The target is flavodoxin/ferredoxin oxidoreductase subunit gamma.

Target sequence: MLNEIICAGFGGQGVLTAGKIIMYVAYKAEKKITWFPSYGNEMRGGSANCNVVVSDEKIANPCVKNPDILLGMNSVSVDKYESLMKKNGYMFVNESLVSKDRKYREDINVIRVPVTEIAQNLGNEKAANICMLGAMVKNLDLFTKEEFENGMCEYFENQGKGKFNSKNVEAFEAGYDYE

Starting minibinder sequence: HMSDEEIIKEMSKLYKEISKLLNEKDSRKLAREYFEMIQEMQGMPLEEQLKILKKMLKKVKAN

Computed backbone of the complex, before any changes:
């Protein structure tokens, strides 16, 4: 299988970290992977995105032109990438920062989750990206819940940040369980 | 010298080139080293990250 993923948002929304977590989990699952970022001006709240490709087979091109999966953390990112998505792709929208009245393509699957508000309500506002990963795992067959949680926890443990993993799992499961 | 914006643009080019070469070589050892490099340089100044990426590119080309 082949999954072409874009994670996009403002700098400071953890979109590059979301992609790194996906990359690490896919690596642990012995998948072929690529990851590369494109930054905006992070110090001034510029745009950031990264390209993640996960495949059972050799990846011909690491550049994602027409994503299967978009994690869209703000309206600018959704506006930029919606028209580029493959038919039947999955677009995960941070409804906290994108108008509830916005209309979307009818040939894609749009999953709206207010991940910023959810993270804030958990007292963990920096974890909106992790909350969105929970929604992604719930709605796709790319990873099991347990596989992704374990890999995510290992990702943070490898950086000496394992003490935050109970809160990371809480944010992930809030996104996973969101209706 | 180089602004943060110029460094970020160059880093993005290096990441893309490294990722393409890693796919061509299809080596789990190089993929692991790439992941470890990304983890180790998190939080470093951008100029230092750029230097590490240049070294990684040379390593991948040599293998």
């Amino acid at each position: 299988m082949l999954n072409e993923i874009i994670c996009a948002g403002f700098g400071g929304q953890g979109v590059l970290t979301a992609g790194k977590i996906i990359m690490y989990v896919a690596y642990k699952a012995e998948k072929k992977i690529t990851w590369f970022p494109s930054y905006g001006n992070e110090m001034r709240g510029g745009s950031a995105n990264c390209n993640v490709v996960v495949s059972d087979e050799k990846i011909a091109n690491p550049c994602v032109k027409n994503p299967d999966i978009l994690l869209g953390m703000n309206s600018v990112s959704v506006d930029k990438y919606e028209s580029l998505m493959k038919k039947n792709g999955y677009m995960f929208v941070n409804e906290s920062l994108v108008s509830k009245d916005r209309k979307y393509r009818e040939d894609i699957n749009v999953i709206r989750v207010p991940v910023t508000e959810i993270a804030q309500n958990l007292g963990n506002e920096k974890a909106a990206n992790i909350c969105m990963l929970g929604a992604m795992v719930k709605n796709l067959d790319l990873f099991t819940k347990e596989e992704f949680e374990n890999g995510m926890c290992e990702y943070f443990e490898n950086q000496g940040k394992g003490k935050f993993n109970s809160k990371n799992v809480e944010a992930f499961e809030a996104g996973y369980d969101y209706e | 010298h180089m602004s943060d914006e110029e460094i970020i643009k160059e880093m993005s080019k290096l990441y893309k080139e490294i990722s393409k070469l890693l796919n061509e070589k299809d080596s789990r050892k190089l993929a692991r080293e790439y992941f470890e490099m990304i983890q180790e340089m998190q939080g470093m100044p951008l100029e230092e990250q750029l230097k590490i990426l240049k070294k990684m590119l040379k390593k991948v080309k040599a293998n």

All structures and mutation effects described here come from computation and have not been measured by experiment.

## Mutant 1: positions 15 and 24

If we mutate Y to D at position 15 and E to Y at position 24, binding to the target is predicted to be poorer. Both sit in the binder's first helix, where Y15 lies against target W35, F36 and P37, and the backbone of E24 hydrogen bonds to target K58.

The mutant cannot be placed reliably on the target. Trading an aromatic ring for a small acid beside a hydrophobic patch is a plausible cause, but the two mutations are not tested separately. The starting design remains the parent sequence, on which the next mutant is built.

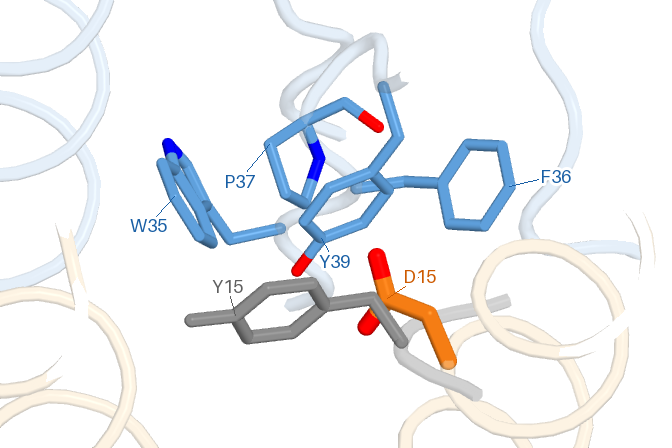
Y to D at position 15, with the old side chain in gray, the new one in orange and target W35, F36, P37 and Y39 in blue. The close-ups each come from a single predicted structure, whose polar contacts are dashed; the text follows the consensus of the predictions, so the two can differ.

## Mutant 2: position 37

The variant with M to A at position 37 is about equal to the parent sequence in predicted binding. Neither side chain makes a lasting target contact from this site in the second helix, which may be why shortening it matters little. Elsewhere, binder Q42 gains a hydrogen bond to target K20 without evident benefit. M37 stays.

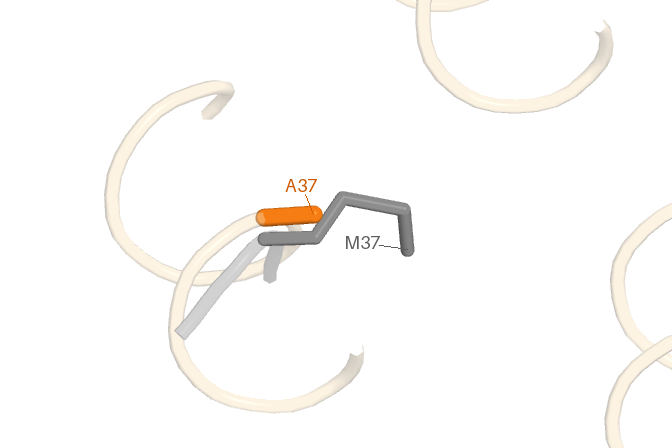
M to A at position 37, with no target residue near enough to be drawn.

## Mutant 3: position 26

Basically, D to E at position 26 moves predicted binding neither up nor down. Binder D26, in the loop between the first two helices, forms a salt bridge with target K32. Glutamate keeps the charge on a longer side chain, but the mutant's placement is uncertain, so we cannot tell whether the bridge survives. The parent sequence keeps D26.

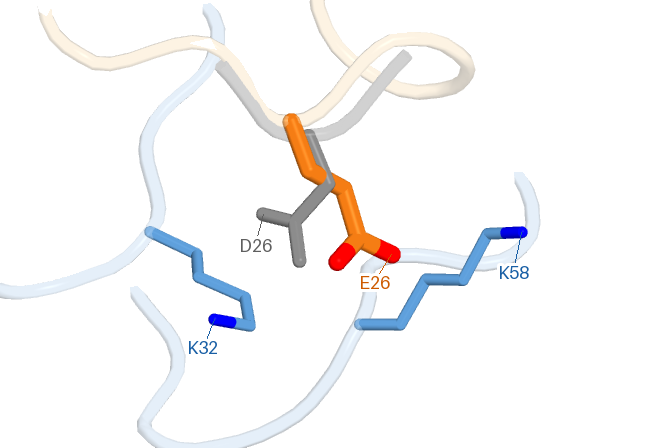
D to E at position 26, shown with target K32 and K58.

## Mutant 4: position 34

For Y to M at position 34, the computed verdict is an impaired binder. From the second helix, binder Y34 hydrogen bonds to the backbone of target W35. Methionine has neither the hydroxyl nor the rigid ring that positions it, which probably explains the loss, although there is no dependable model of the mutant complex. The mutation is dropped.

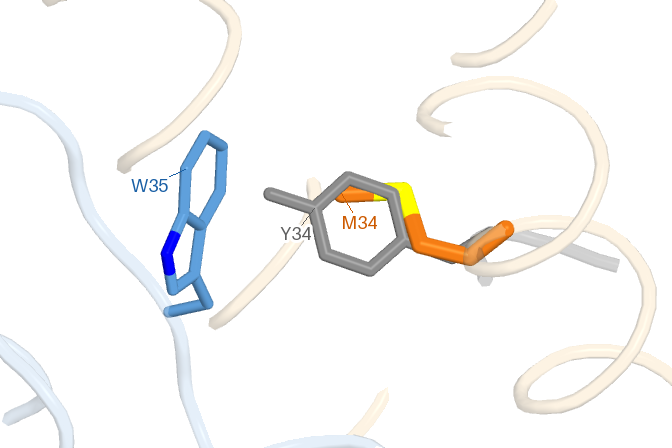
Y to M at position 34, shown with target W35.

## Mutant 5: position 23

Mutating N to E at position 23 yields a binder expected to grip the target less firmly than the parent sequence. Binder N23, late in the first helix, rests against target I59. A longer, charged side chain may sit poorly by this hydrophobic residue, though the mutant's binding geometry is unresolved. N23 is retained.

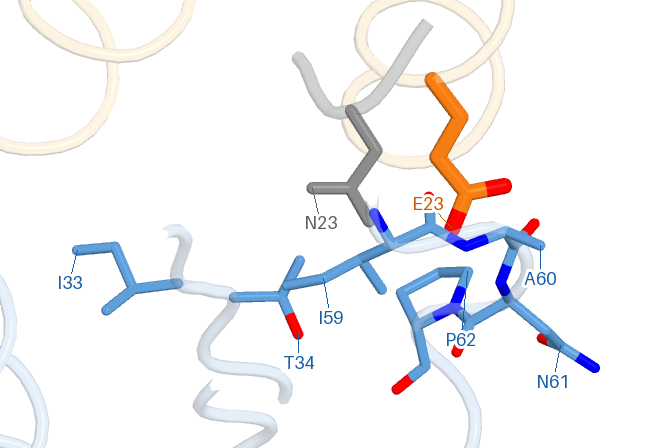
N to E at position 23, shown with target I33, T34 and I59 through P62.

## Mutant 6: position 32

With R to V at position 32, the modelled association with the target seems to hold. Binder R32 in the second helix leans on target Y27. The result suggests that the long arginine is not essential, but with no trustworthy placement for the mutant, valine's contacts are unknown. The parent sequence is unchanged.

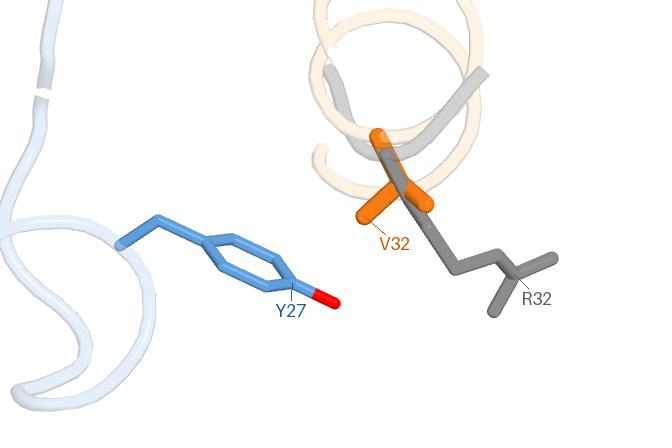
R to V at position 32, shown with target Y27.

## Mutant 7: position 22

If we mutate L to I at position 22, binding is predicted to be better. Neither residue keeps a steady contact with the target from this first-helix site. Its neighbour N23 now touches target T34, while binder Q42 loses its hydrogen bond to target Q159.

Isoleucine branches closer to the backbone and may adjust how the helix sits, but the contacts do not clearly explain the gain. I22 enters the parent sequence.

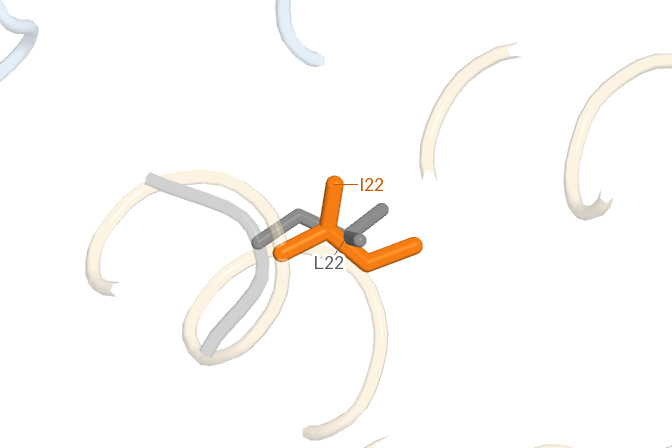
L to I at position 22, with no target residue within drawing range.

## Mutant 8: positions 8 and 20

The variant with I to W at position 8 and K to Y at position 20 is a stronger predicted binder than the parent sequence. Both sites belong to the first helix. Binder I8 touches target Y39 and M43, and the larger W8 keeps both while also reaching target L16 and P37. Binder K20 only grazes target P62, whereas Y20 lies against it and hydrogen bonds to target N61.

Binder E5 and K9 also gain contact with target Y39, including a hydrogen bond from E5. The two aromatic side chains probably cover more nonpolar surface, though neither can be credited alone. Both are carried forward.

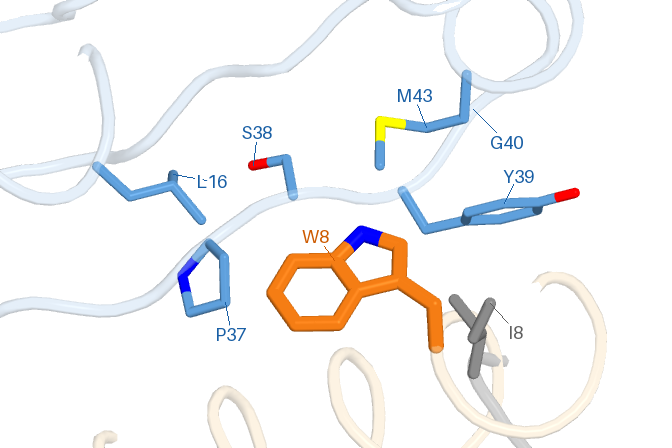
I to W at position 8, shown with target L16, P37, S38, Y39, G40 and M43.

## Mutant 9: position 16

In short, K to M at position 16 pushes predicted binding downward. Both side chains meet target F36 from the first helix, so that contact does not explain the difference. Farther along the helix, binder E5 loses its packing and hydrogen bond with target Y39. Removing the positive charge may act indirectly, and the parent sequence keeps K16.

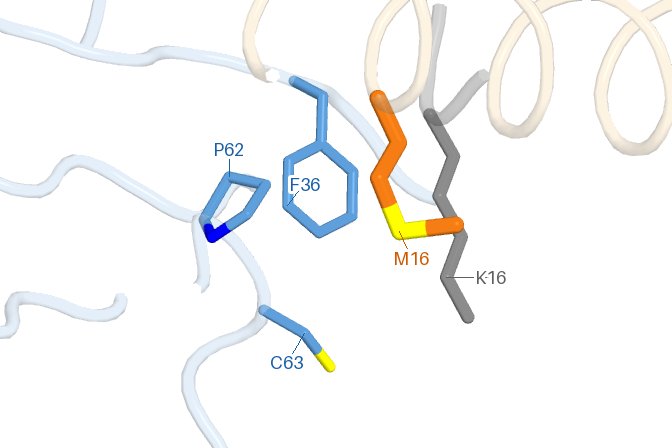
K to M at position 16, shown with target F36, P62 and C63.

## Mutant 10: position 31

For A to L at position 31, the computed verdict is a greatly improved binder. Binder A31 in the second helix has no consistent target contact, while leucine reaches target Y27 on a helix and target I33 on a strand. It appears to fill a hydrophobic space that alanine's methyl group leaves open. Because this is the only mutation, the gain can be assigned to it, and L31 joins the parent sequence.

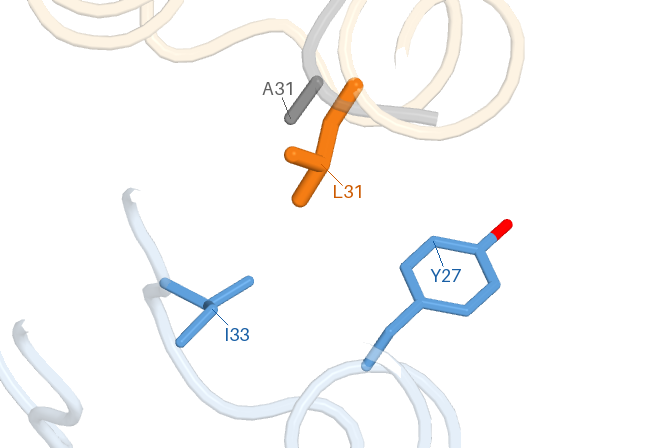
A to L at position 31, shown with target Y27 and I33.

## Mutant 11: position 23

Mutating N to Y at position 23 yields a binder predicted to hold the target far less firmly than the parent sequence. By now binder N23 nestles against target T34, I59 and P62 and hydrogen bonds to the I59 backbone. Tyrosine keeps all of these and adds a bond to the backbone of target A60, so the contacts do not account for the drop.

Since glutamate also does worse here, the site may prefer a compact, neutral side chain. N23 stays.

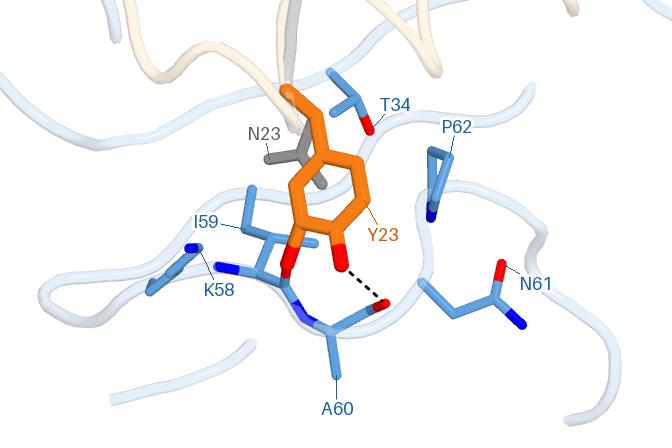
N to Y at position 23, shown with target T34 and K58 through P62.

## Mutant 12: position 31

With L to Y at position 31, the modelled association seems to deteriorate sharply. Tyrosine still touches target I33 and adds a hydrogen bond to its backbone, but gives up leucine's contact with target Y27. Elsewhere, binder K16 and D26 gain packing with target C63 and K32 respectively, while binder N23 loses target P62.

Taken together, the variants suggest that alanine is too small for this space and tyrosine too bulky or polar. L31 is retained.

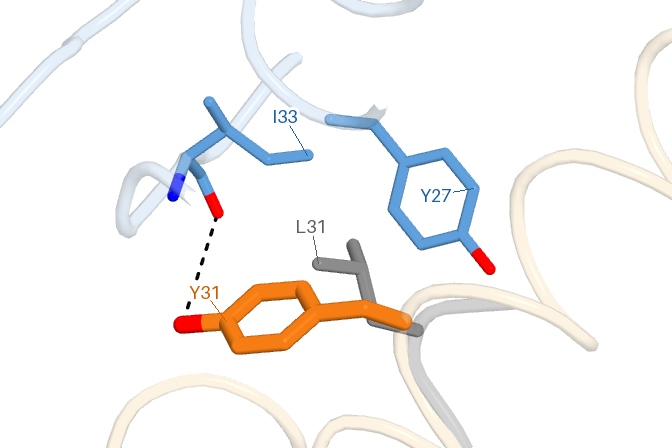
L to Y at position 31, shown with target Y27 and I33.

## Mutant 13: positions 20 and 28

If we mutate Y to E at position 20 and R to Y at position 28, binding is expected to be much poorer. Binder E20 still meets target P62 but lacks Y20's contact with target F36 and its hydrogen bond to target N61. In the second helix, binder Y28 stays against target Y27 but loses arginine's hydrogen bonds to the backbones of target Y27 and K31.

Binder K16 also gains target C63, and binder N23 loses target P62. Either mutation could be responsible, since both remove hydrogen bonds, and neither is kept.

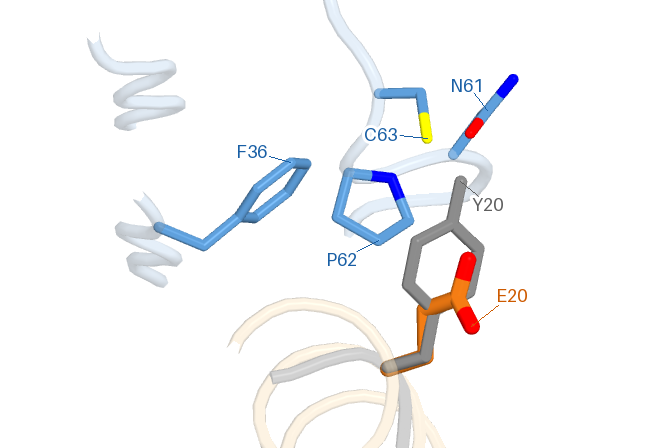
Y to E at position 20, shown with target F36, N61, P62 and C63.

## Mutant 14: position 39

The variant with Q to L at position 39 is much the same as the parent sequence in computed binding. Binder Q39 in the second helix only brushes target Y155, N158 and Q159, while leucine settles against Y155 and Q159. The closer packing brings no clear advantage, suggesting that this site accepts polar and nonpolar residues. Q39 remains.

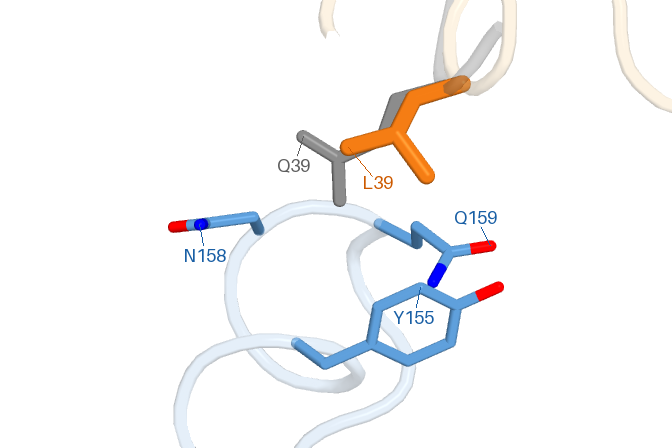
Q to L at position 39, shown with target Y155, N158 and Q159.

## Mutant 15: positions 35 and 42

Basically, F to Y at position 35 with Q to K at position 42 leaves predicted binding where it is. Binder F35 in the second helix contacts target M23, Y24 and Y155, and tyrosine keeps only the last two. In the following loop, binder K42 preserves glutamine's hydrogen bond to target Q159, present again in this parent sequence, but brings a positive charge near target K161.

Binder Q39 gains packing with target Y155 and Q159, while binder W8 loses target L16. These changes may offset one another. Neither mutation is adopted.

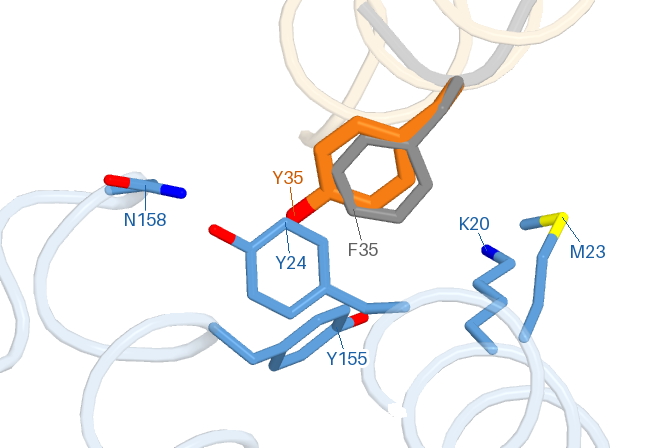
F to Y at position 35, shown with target K20, M23, Y24, Y155 and N158.

## Mutant 16: position 16

For K to R at position 16, the computed verdict is an equivalent binder. Arginine rests on target F36 just as lysine does. Methionine also makes that contact yet fares worse, which suggests a preference for a long side chain with a positive tip, although no charged partner is evident. The parent sequence keeps K16.

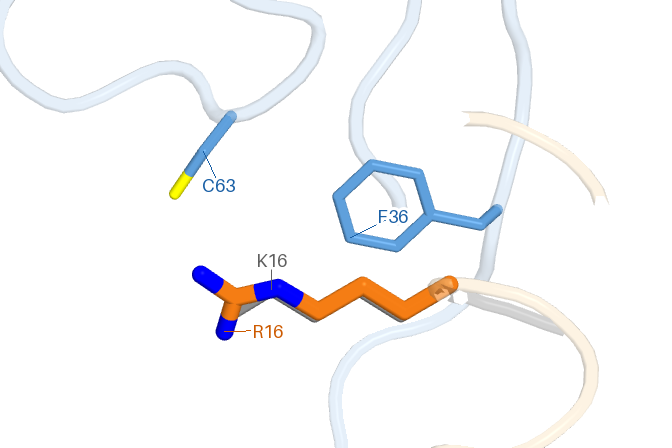
K to R at position 16, shown with target F36 and C63.

## Mutant 17: positions 19 and 42

Mutating S to A at position 19 and Q to E at position 42 yields a binder predicted to grip the target more firmly than the parent sequence. In the first helix, binder A19 keeps serine's contact with target F36 but loses its hydrogen bond to the backbone of target W35. Binder E42 exchanges the hydrogen bond to target Q159 for a salt bridge with target K20.

An acid plausibly suits the nearby target lysines, and alanine generally favors helices, but their contributions cannot be separated. Both mutations are kept.

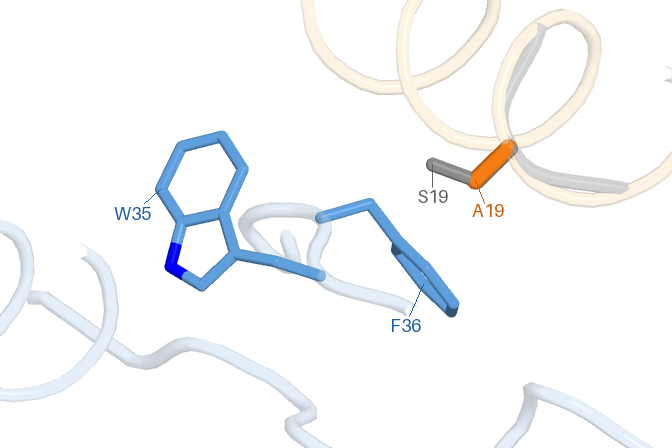
S to A at position 19, shown with target W35 and F36.

## The resulting design

Mutant 17 is the best design overall, with a confidently modelled interface and far better predicted binding than the start. It carries I to W at position 8, S to A at position 19, K to Y at position 20, L to I at position 22, A to L at position 31 and Q to E at position 42.

Final sequence: HMSDEEIWKEMSKLYKEIAYLINEKDSRKLLREYFEMIQEMEGMPLEEQLKILKKMLKKVKAN

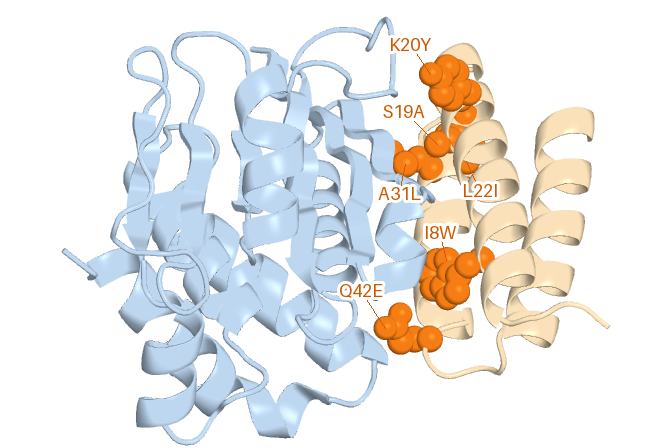
The whole final complex, with the target in pale blue, the binder in pale orange and the side chains that differ from the start as orange spheres.

## What this target wants from a binder

The predictions favor two helices that cover the target's aromatic and aliphatic surface with well-fitted side chains. The clearest preference is for a medium-sized hydrophobic residue, leucine, at binder position 31 against target Y27 and I33. Nearby, binder F35 covers target M23, Y24 and Y155, and binder I38 meets target K20 and W35. On the first helix, the favored design places aromatics at positions 8, 15 and 20, along target W35 through Y39 and P62. Isoleucine at position 22 helps without steady contact of its own.

Among polar contacts, the predictions favor keeping binder Y34 and a compact N23, and probably R28, all of which hydrogen bond to the target backbone. They also favor lysine or arginine at position 16. Acids at binder positions 26 and 42 pair with target K32 and K20, though the benefit of E42 is seen only together with A19.

The changes to avoid, by these predictions, are tyrosine at 23 or 31, glutamate at 23, and methionine at 16 or 34, along with the binder pairs D15 with Y24 and E20 with Y28. An added hydrogen bond does not ensure better predicted binding when the side chain otherwise suits its site poorly.